# Changes to a nanobody against FliW

The target was the flagellar assembly factor FliW from Thalassospira.

Target sequence: MKTDQQEDAMATTTGPNTTTTDAVPSAVKLTTLFGEREFVWDKAIYFPAGLKGFPDHNVFALASFPGESGNAFLLMQCLTEPELAFIVAPYNLESDTIRPEHLEQAFAIHGIKKNDGAVLLIVTLHKPDDGPVSMSVNLRAPIIIDTGRQAAYQHHLPEAGGYSFHHELG

Starting nanobody, numbered sequentially: QVQLVESGGGLVRPGGSLRLSCAASGSDFVAIAMGWYRQAPGKQRELVARITFNGFTDYADSVKGRFTISRDNAKNAVYLQMNSLKPEDTAVYYCNARFGSGMIKEYWGQGTQVTVSS

Backbone model:
């Protein structure tokens, strides 16, 4: 029932501190989906390989949706491109929706200690012409987070697992 | 291609009410956020109200308590109930919608005139 494990891990992740040069600010202001927000570089998450389709966008931060009743969704905002952002949902590591061995393999491939691993899924909001609105998650290519290093990777799970790019929620 | 269709503007006396409507067509996705901005002559466009797909609202201080934003996700529609209108509310009102995961795409309506005059 509780799925905020990944969110808690992300909320405690620290990003790079100030550089050794005097001119770099400790924070950046961006216009997000919810207006102007300030992001602290100490909380930034580094994506060494970017995301699929965005290999050169390497720095993101998480923001909760206001109101916080239900931490089911987070905003994952690129800090170097204000128009690049994703809605993400934390994955419950106690779930068997992703086979545990596939997550263990993903953590091992990226050198992530088991207790440091967290998982986010990219969310899509669907509005079909003749059906109800729905939500899906990209279960095939989850975001694997190393909370100890504040780094993340979009990892493609094995095809043998049968994971959908648009796994329906509910 | 996404298009925003606005309605509900007009001329009203101070203290009156109007209801603005806007719907987005041409998308297979729910808008992540929709809202209303306004621009009076000689002034910069300003946020009036915004609502996210999950119901969080944000209002300009000048309209709090008088204006109410709501939305219908299935229609990709957003509504602005404007009560206790003042001459200072006179402006062109623009519908705004933001879509996407990845590169966010922002769309604007053509604008609808609201005039509050005695």
């Amino acid at each position: 029932m509780k799925t905020d494990q990944q969110e808690d891990a992300m909320a405690t992740t620290t990003g790079p501190n100030t550089t050794t040069t005097d001119a770099v600010p400790s924070a950046v202001k961006l216009t997000t989906l919810f207006g102007e927000r300030e992001f602290v570089w100490d909380k930034a998450i580094y994506f060494p390989a970017g995301l699929k389709g965005f290999p050169d966008h390497n720095v993101f931060a998480l923001a909760s949706f206001p109101g916080e009743s239900g931490n089911a969704f987070l905003l994952m905002q690129c800090l170097t491109e204000p128009e690049l952002a994703f809605i993400v949902a934390p994955y419950n590591l106690e779930s068997d929706t992703i086979r545990p061995e596939h997550l263990e393999q993903a953590f091992a491939i990226h050198g992530i200690k088991k207790n440091d691993g967290a998982v986010l899924l990219i969310v899509t909001l669907h509005k079909p012409d003749d059906g109800p609105v729905s939500m899906s998650v990209n279960l095939r290519a989850p975001i694997i987070i190393d909370t100890g290093r504040q780094a993340a990777y979009q990892h493609h799970l094995p095809e043998a697992g049968g994971y959908s790019f648009h796994h329906e929620l509910g | 291609q996404v298009q925003l269709v606005e309605s509900g503007g007009g001329l009203v006396r101070p203290g009156g009410s109007l209801r603005l409507s806007c719907a987005a067509s041409g998308s297979d996705f729910v808008a992540i956020a929709m809202g209303w901005y306004r621009q009076a002559p000689g002034k910069q466009r300003e946020l009036v109200a915004r609502i996210t797909f999950n119901g969080f609202t944000d209002y300009a201080d000048s309209v709090k308590g008088r204006f109410t934003i709501s939305r219908d996700n299935a229609k990709n529609a957003v509504y602005l109930q404007m009560n206790s209108l003042k001459p200072e509310d006179t402006a062109v009102y623009y519908c705004n919608a933001r879509f996407g995961s990845g590169m966010i795409k922002e769309y604007w309506g053509q604008g609808t005139q609201v005039t509050v005059s005695s």

All structures here were modeled, and every verdict on binding is a prediction drawn from those models, not a measurement.

## The flanks of CDR3

The first candidate made the change Arg98→Leu in CDR3, where the arginine hydrogen-bonded to the backbone of FliW Thr32 and lay against Leu33. The calculation favored it, and it became the template. Leucine gave up the hydrogen bond but met both Leu33 and Phe34 of the target, a nonpolar patch that probably suited it better than a charged side chain.

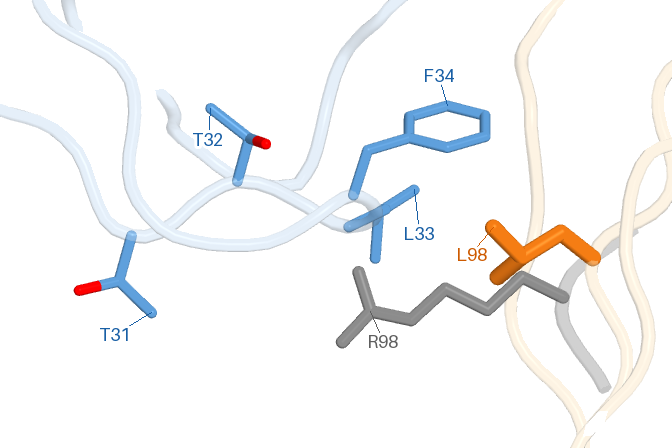
Arg98→Leu beside FliW Thr32, Leu33 and Phe34, with the old side chain gray, the new one orange and target residues blue. Dashes in these pictures mark polar contacts in a single prediction; the description keeps to bonds found in a majority of the models.

Next came Leu98→Phe together with Ile104→Leu. Leu98 rested on that patch, while CDR3's Ile104 touched FliW Leu33, Phe34, Ala85 and Phe86 and shared a backbone hydrogen bond with Ala85. The pair was strongly disfavored. Both positions lost the target's Phe34, and the backbone bond moved to its Glu83. The loop may have been reseated, though neither change could be blamed alone.

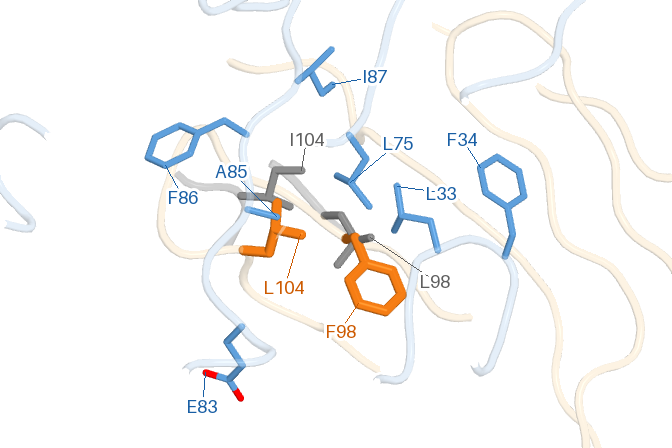
Leu98→Phe and Ile104→Leu near FliW Leu33, Phe34, Glu83 and Ala85.

## Around the aromatic residues

In CDR2, Arg50→Ile was paired with Phe53→Ser. Arg50 lay on FliW Phe34 and hydrogen-bonded to its backbone; Phe53 sat among the target's Phe65, Phe73, Leu125 and Met135. The calculation came down heavily against this candidate. No reliable binding arrangement emerged, perhaps because a polar anchor and a hydrophobic one were removed at once.

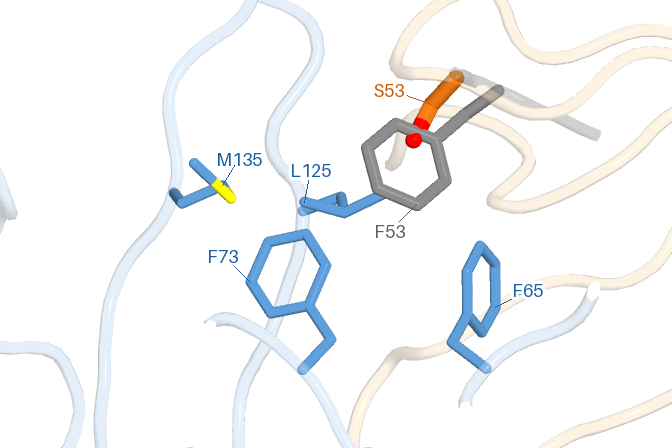
Phe53→Ser among FliW Phe65, Phe73, Leu125 and Met135.

Leu98→Tyr put a phenol ring where leucine met FliW Leu33 and Phe34. It was disfavored. Tyrosine kept only Leu33, as phenylalanine had, and the binder's Arg50 lost its hydrogen bond to the target. The site seemed to fit a compact aliphatic group better than a ring.

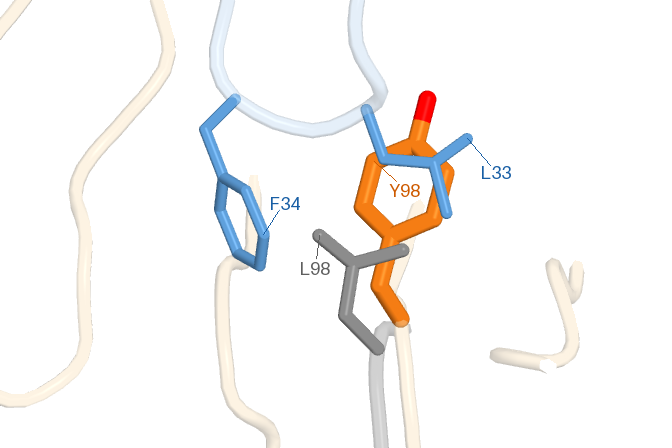
Leu98→Tyr beside FliW Leu33 and Phe34.

Gly102→Val added a side chain to a CDR3 residue that only grazed FliW Ala85, Phe86, Ile122 and Thr124. This was disfavored by a wide margin. Valine merely brushed the target's Phe86, so the loop may have needed glycine's small size or backbone freedom.

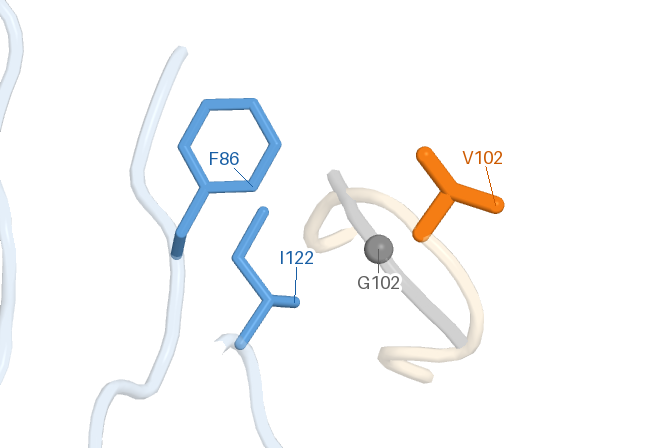
Gly102→Val near FliW Phe86 and Ile122.

In CDR1, Phe29→Leu replaced a ring lying on FliW Thr124 and His126. The calculation had no real preference, and the template stayed. Leucine made only glancing contact with target residues 124 to 127, suggesting that the ring's packing contributed little.

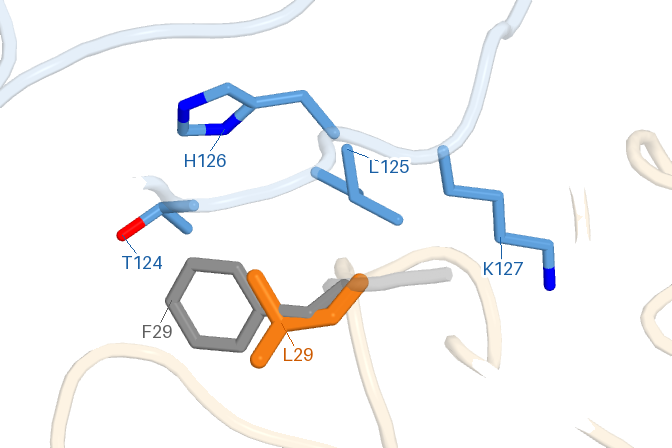
Phe29→Leu along FliW Thr124, Leu125, His126 and Lys127.

Phe53→Thr altered only the CDR2 ring held by FliW Phe65, Phe73, Leu125 and Met135. The calculation disfavored it. Threonine found no stable contact, and the binder's neighboring Asn54 lost its hold on the target's Phe65 and Pro66. A small polar residue probably could not fill this hydrophobic pocket.

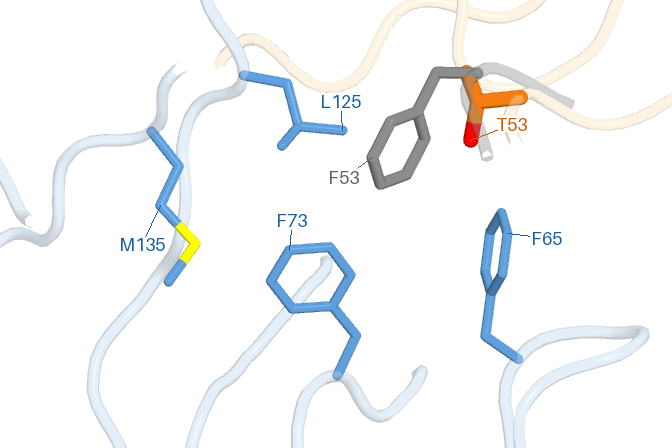
Phe53→Thr among FliW Phe65, Phe73, Leu125 and Met135.

Ile104→Thr introduced a hydroxyl where isoleucine touched FliW Leu33, Phe34, Ala85 and Phe86. The candidate was strongly disfavored. Of those partners threonine kept only Leu33, and it hydrogen-bonded to the backbone of the target's Glu83 instead of Ala85. The polar bonds apparently did not repay the lost nonpolar packing.

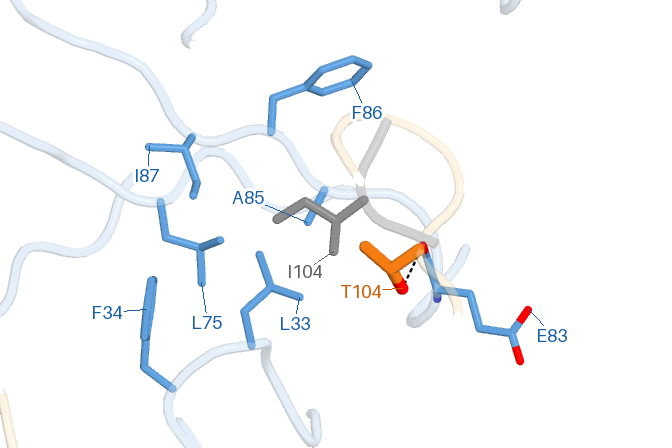
Ile104→Thr near FliW Leu33, Phe34, Glu83, Ala85 and Phe86.

## CDR1 and the middle of CDR3

Asp28→Val in CDR1 came with Ser101→Gly in CDR3. Asp28 shared a backbone hydrogen bond with FliW Lys127, and Ser101 rested against the target's Thr124. Together they were disfavored by the calculation. Valine preserved the backbone bond, whereas glycine left Thr124 and only skimmed FliW Ala85 and Phe86. That loss was a plausible cause, but the changes were not tested separately.

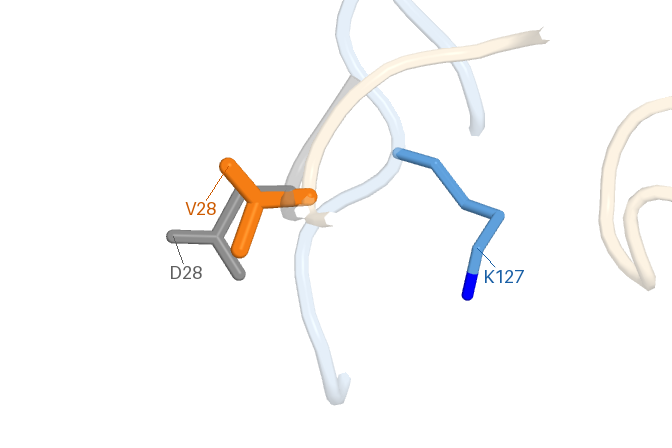
Asp28→Val beside FliW Lys127.

Gly100→Glu placed an acid at a CDR3 position in faint contact with FliW Val123, Thr124 and Leu125. The calculation went against it. Glutamate lay loosely near the target's Ala85, Phe86, Ile87, Val123 and Thr124, adding bulk and charge to a mostly nonpolar area without finding a firm partner.

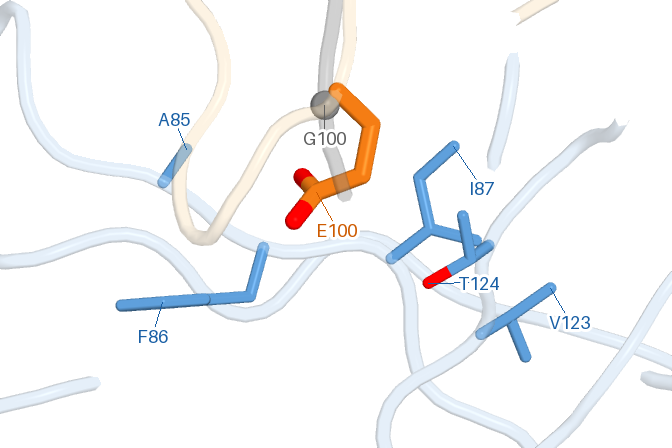
Gly100→Glu near FliW Ala85, Phe86, Ile87, Val123 and Thr124.

Asp28→His swapped the side chain of the residue bonded through its backbone to FliW Lys127. It was neither favored nor disfavored, and was not kept. The bond survived, as might be expected of a contact that does not use the side chain.

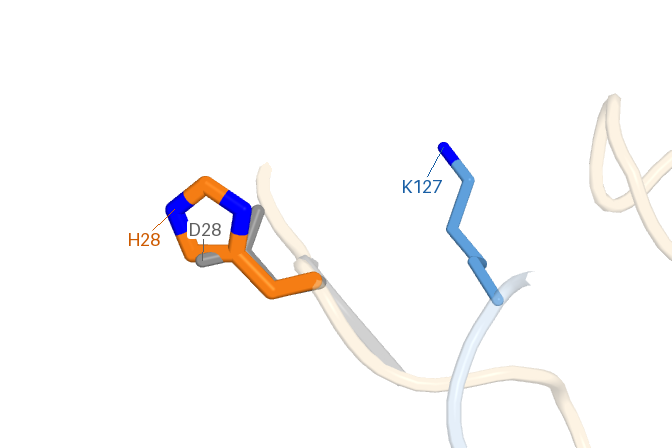
Asp28→His beside FliW Lys127.

Gly100→Leu tried a hydrophobic residue where glycine skirted FliW Val123, Thr124 and Leu125. The candidate was disfavored. Leucine did settle against the target's Ile87, Val123 and Thr124, but CDR1 lost contacts with FliW His126 and Phe34. Since glutamate had also fared poorly, bulk or the loss of glycine's flexibility seemed a likelier problem than charge alone.

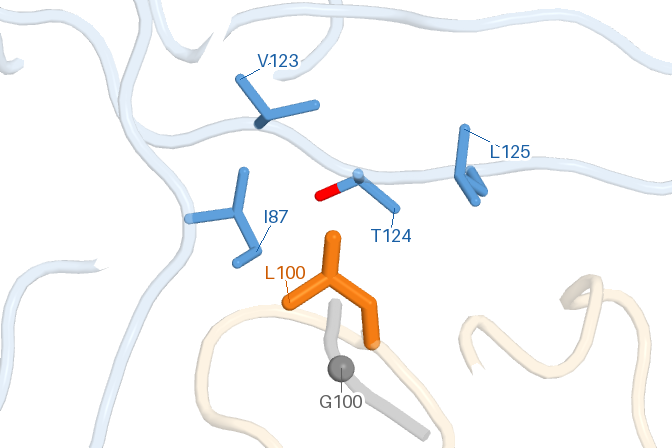
Gly100→Leu near FliW Ile87, Val123, Thr124 and Leu125.

Met103→Pro changed a CDR3 residue that reached FliW Phe54, Leu84 and Phe86. Favored by the calculation, it became the new template. Proline kept both aromatic partners while giving up Leu84, and the binder's Glu106 no longer sat close to the like-charged FliW Glu83. The proline ring may also have steadied the loop in its bound shape.

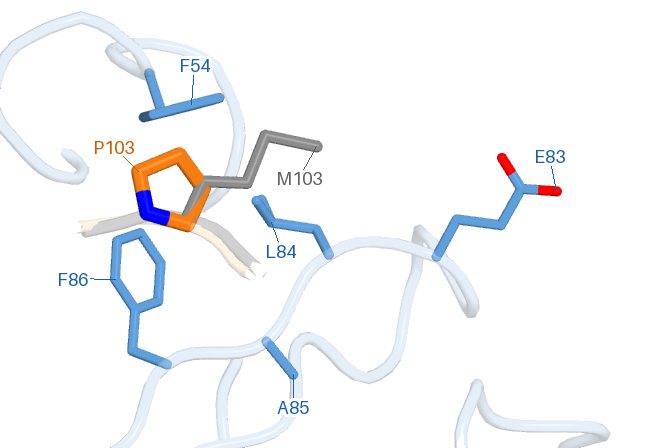
Met103→Pro near FliW Phe54, Leu84 and Phe86.

Val30→Leu in CDR1 was combined with Ser101→Asp. Val30 touched FliW Leu125, Lys127 and Val133, with a backbone hydrogen bond to Leu125, while Ser101 now only brushed the target's Thr124. The calculation favored the pair, and both changes entered the template. Leucine kept valine's partners, and aspartate hydrogen-bonded to FliW Thr124 and His166. These bonds offered a likely explanation, though neither change was isolated. The gain came even though the binder's Glu106 again approached FliW Glu83.

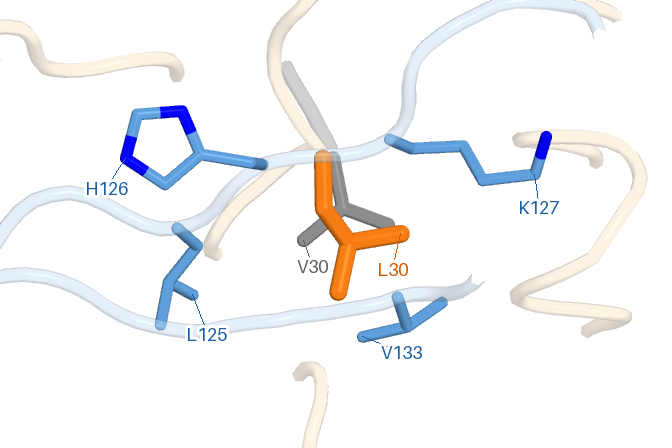
Val30→Leu beside FliW Leu125, His126, Lys127 and Val133.

## Backbone contacts in CDR3 and CDR1

Ile104→Val shortened the side chain lying on FliW Leu33, Phe34, Ala85 and Phe86. The calculation rated it about level with the template, which was retained. Valine lost Phe86 but held the rest, including the backbone bond to the target's Ala85. Its contrast with the similarly shaped threonine suggested that nonpolar character mattered more than full length.

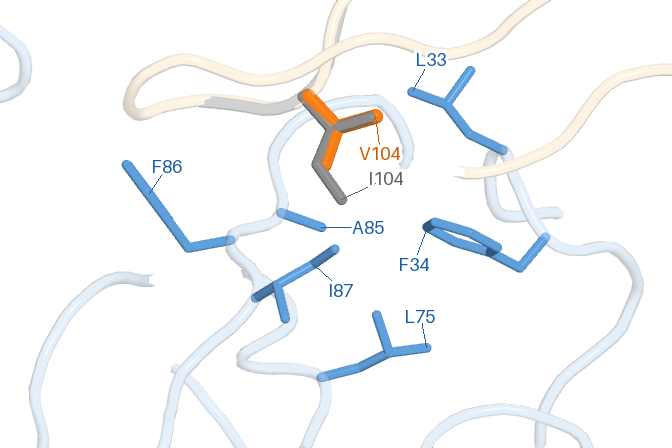
Ile104→Val near FliW Leu33, Phe34, Ala85 and Phe86.

Leu30→Pro changed the residue that touched FliW Leu125, Lys127 and Val133 and bonded to the Leu125 backbone. Neither version was clearly favored, so leucine stayed. Proline, which has no backbone NH, lost that bond, and the binder's Asp28 lost its bond to FliW Lys127. Added packing, including proline against the target's His126, may have compensated.

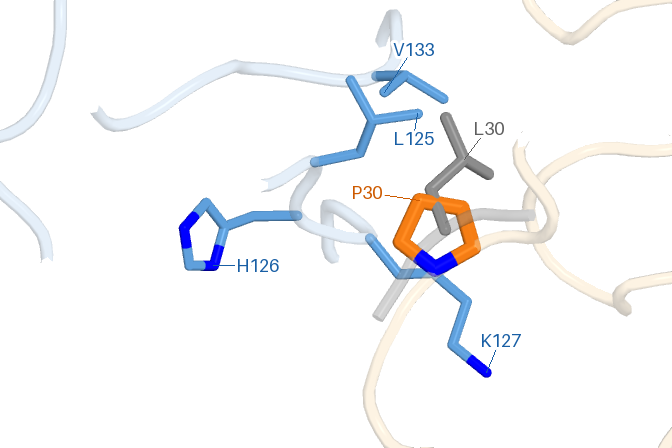
Leu30→Pro beside FliW Leu125, His126, Lys127 and Val133.

Leu30→Asn and Ile104→Ser altered two hydrophobic residues, the first on FliW Leu125, Lys127 and Val133, the second on its Leu33, Phe34, Ala85 and Phe86. This candidate was heavily disfavored. The model could not place it on the target with confidence. Serine's polarity fit the earlier trouble with threonine, but the share due to asparagine remained unknown.

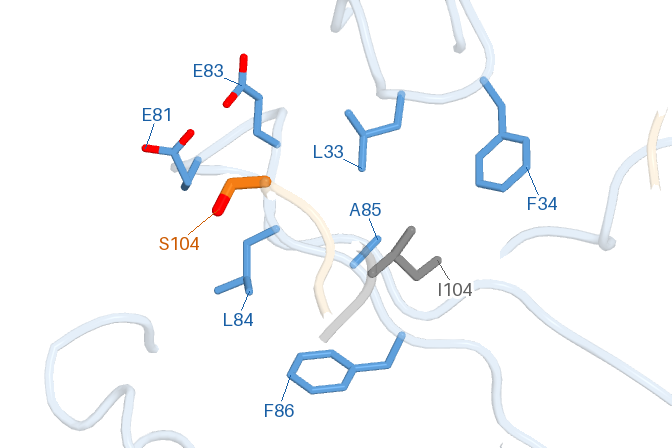
Ile104→Ser, overlaid on the template's pose, near FliW Leu33, Phe34, Ala85 and Phe86.

Asp28→His was tried on the current template, where the aspartate bonded to the FliW Lys127 backbone and lay near the target's like-charged Asp129. The calculation was indifferent, and the change was left out. Histidine kept the bond and removed the charge pairing, which suggested that any repulsion there was minor.

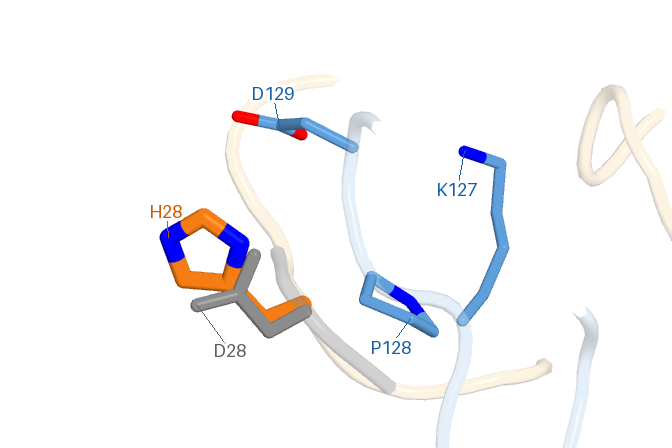
Asp28→His near FliW Lys127, Pro128 and Asp129.

## The final complex

The best design carried Val30→Leu, Arg98→Leu, Ser101→Asp and Met103→Pro. The calculation strongly favored it over the starting nanobody and modeled its interface with confidence.

Final sequence: QVQLVESGGGLVRPGGSLRLSCAASGSDFLAIAMGWYRQAPGKQRELVARITFNGFTDYADSVKGRFTISRDNAKNAVYLQMNSLKPEDTAVYYCNALFGDGPIKEYWGQGTQVTVSS

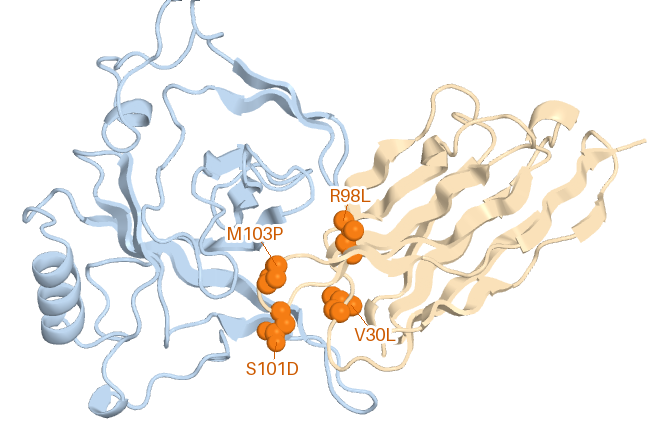
The whole final complex, with FliW pale blue, the nanobody pale orange and the side chains that differ from the start as orange spheres.

## What FliW wants from a binder

The predictions favored hydrophobic side chains of the right shape at the core. On FliW Leu33 and Phe34, that meant leucine at binder position 98, and isoleucine or valine at 104 with its backbone bonded to the target's Ala85. Binder Phe53 was preferred in the pocket formed by FliW Phe65, Phe73 and Leu125. Binder Arg50 stayed bonded to the target's Phe34, though its own contribution was never isolated.

In the middle of CDR3, the predictions favored glycine at 100 and 102, and proline at 103 against FliW Phe54 and Phe86. Aspartate at 101, reaching the target's Thr124 and His166, was favored in combination with leucine at 30. CDR1 was more tolerant, accepting histidine at 28, leucine at 29 or proline at 30 with little predicted effect.

The changes to avoid, by these predictions, were aromatic rings at binder position 98, small polar residues at 53 or 104, and bulky replacements for either CDR3 glycine.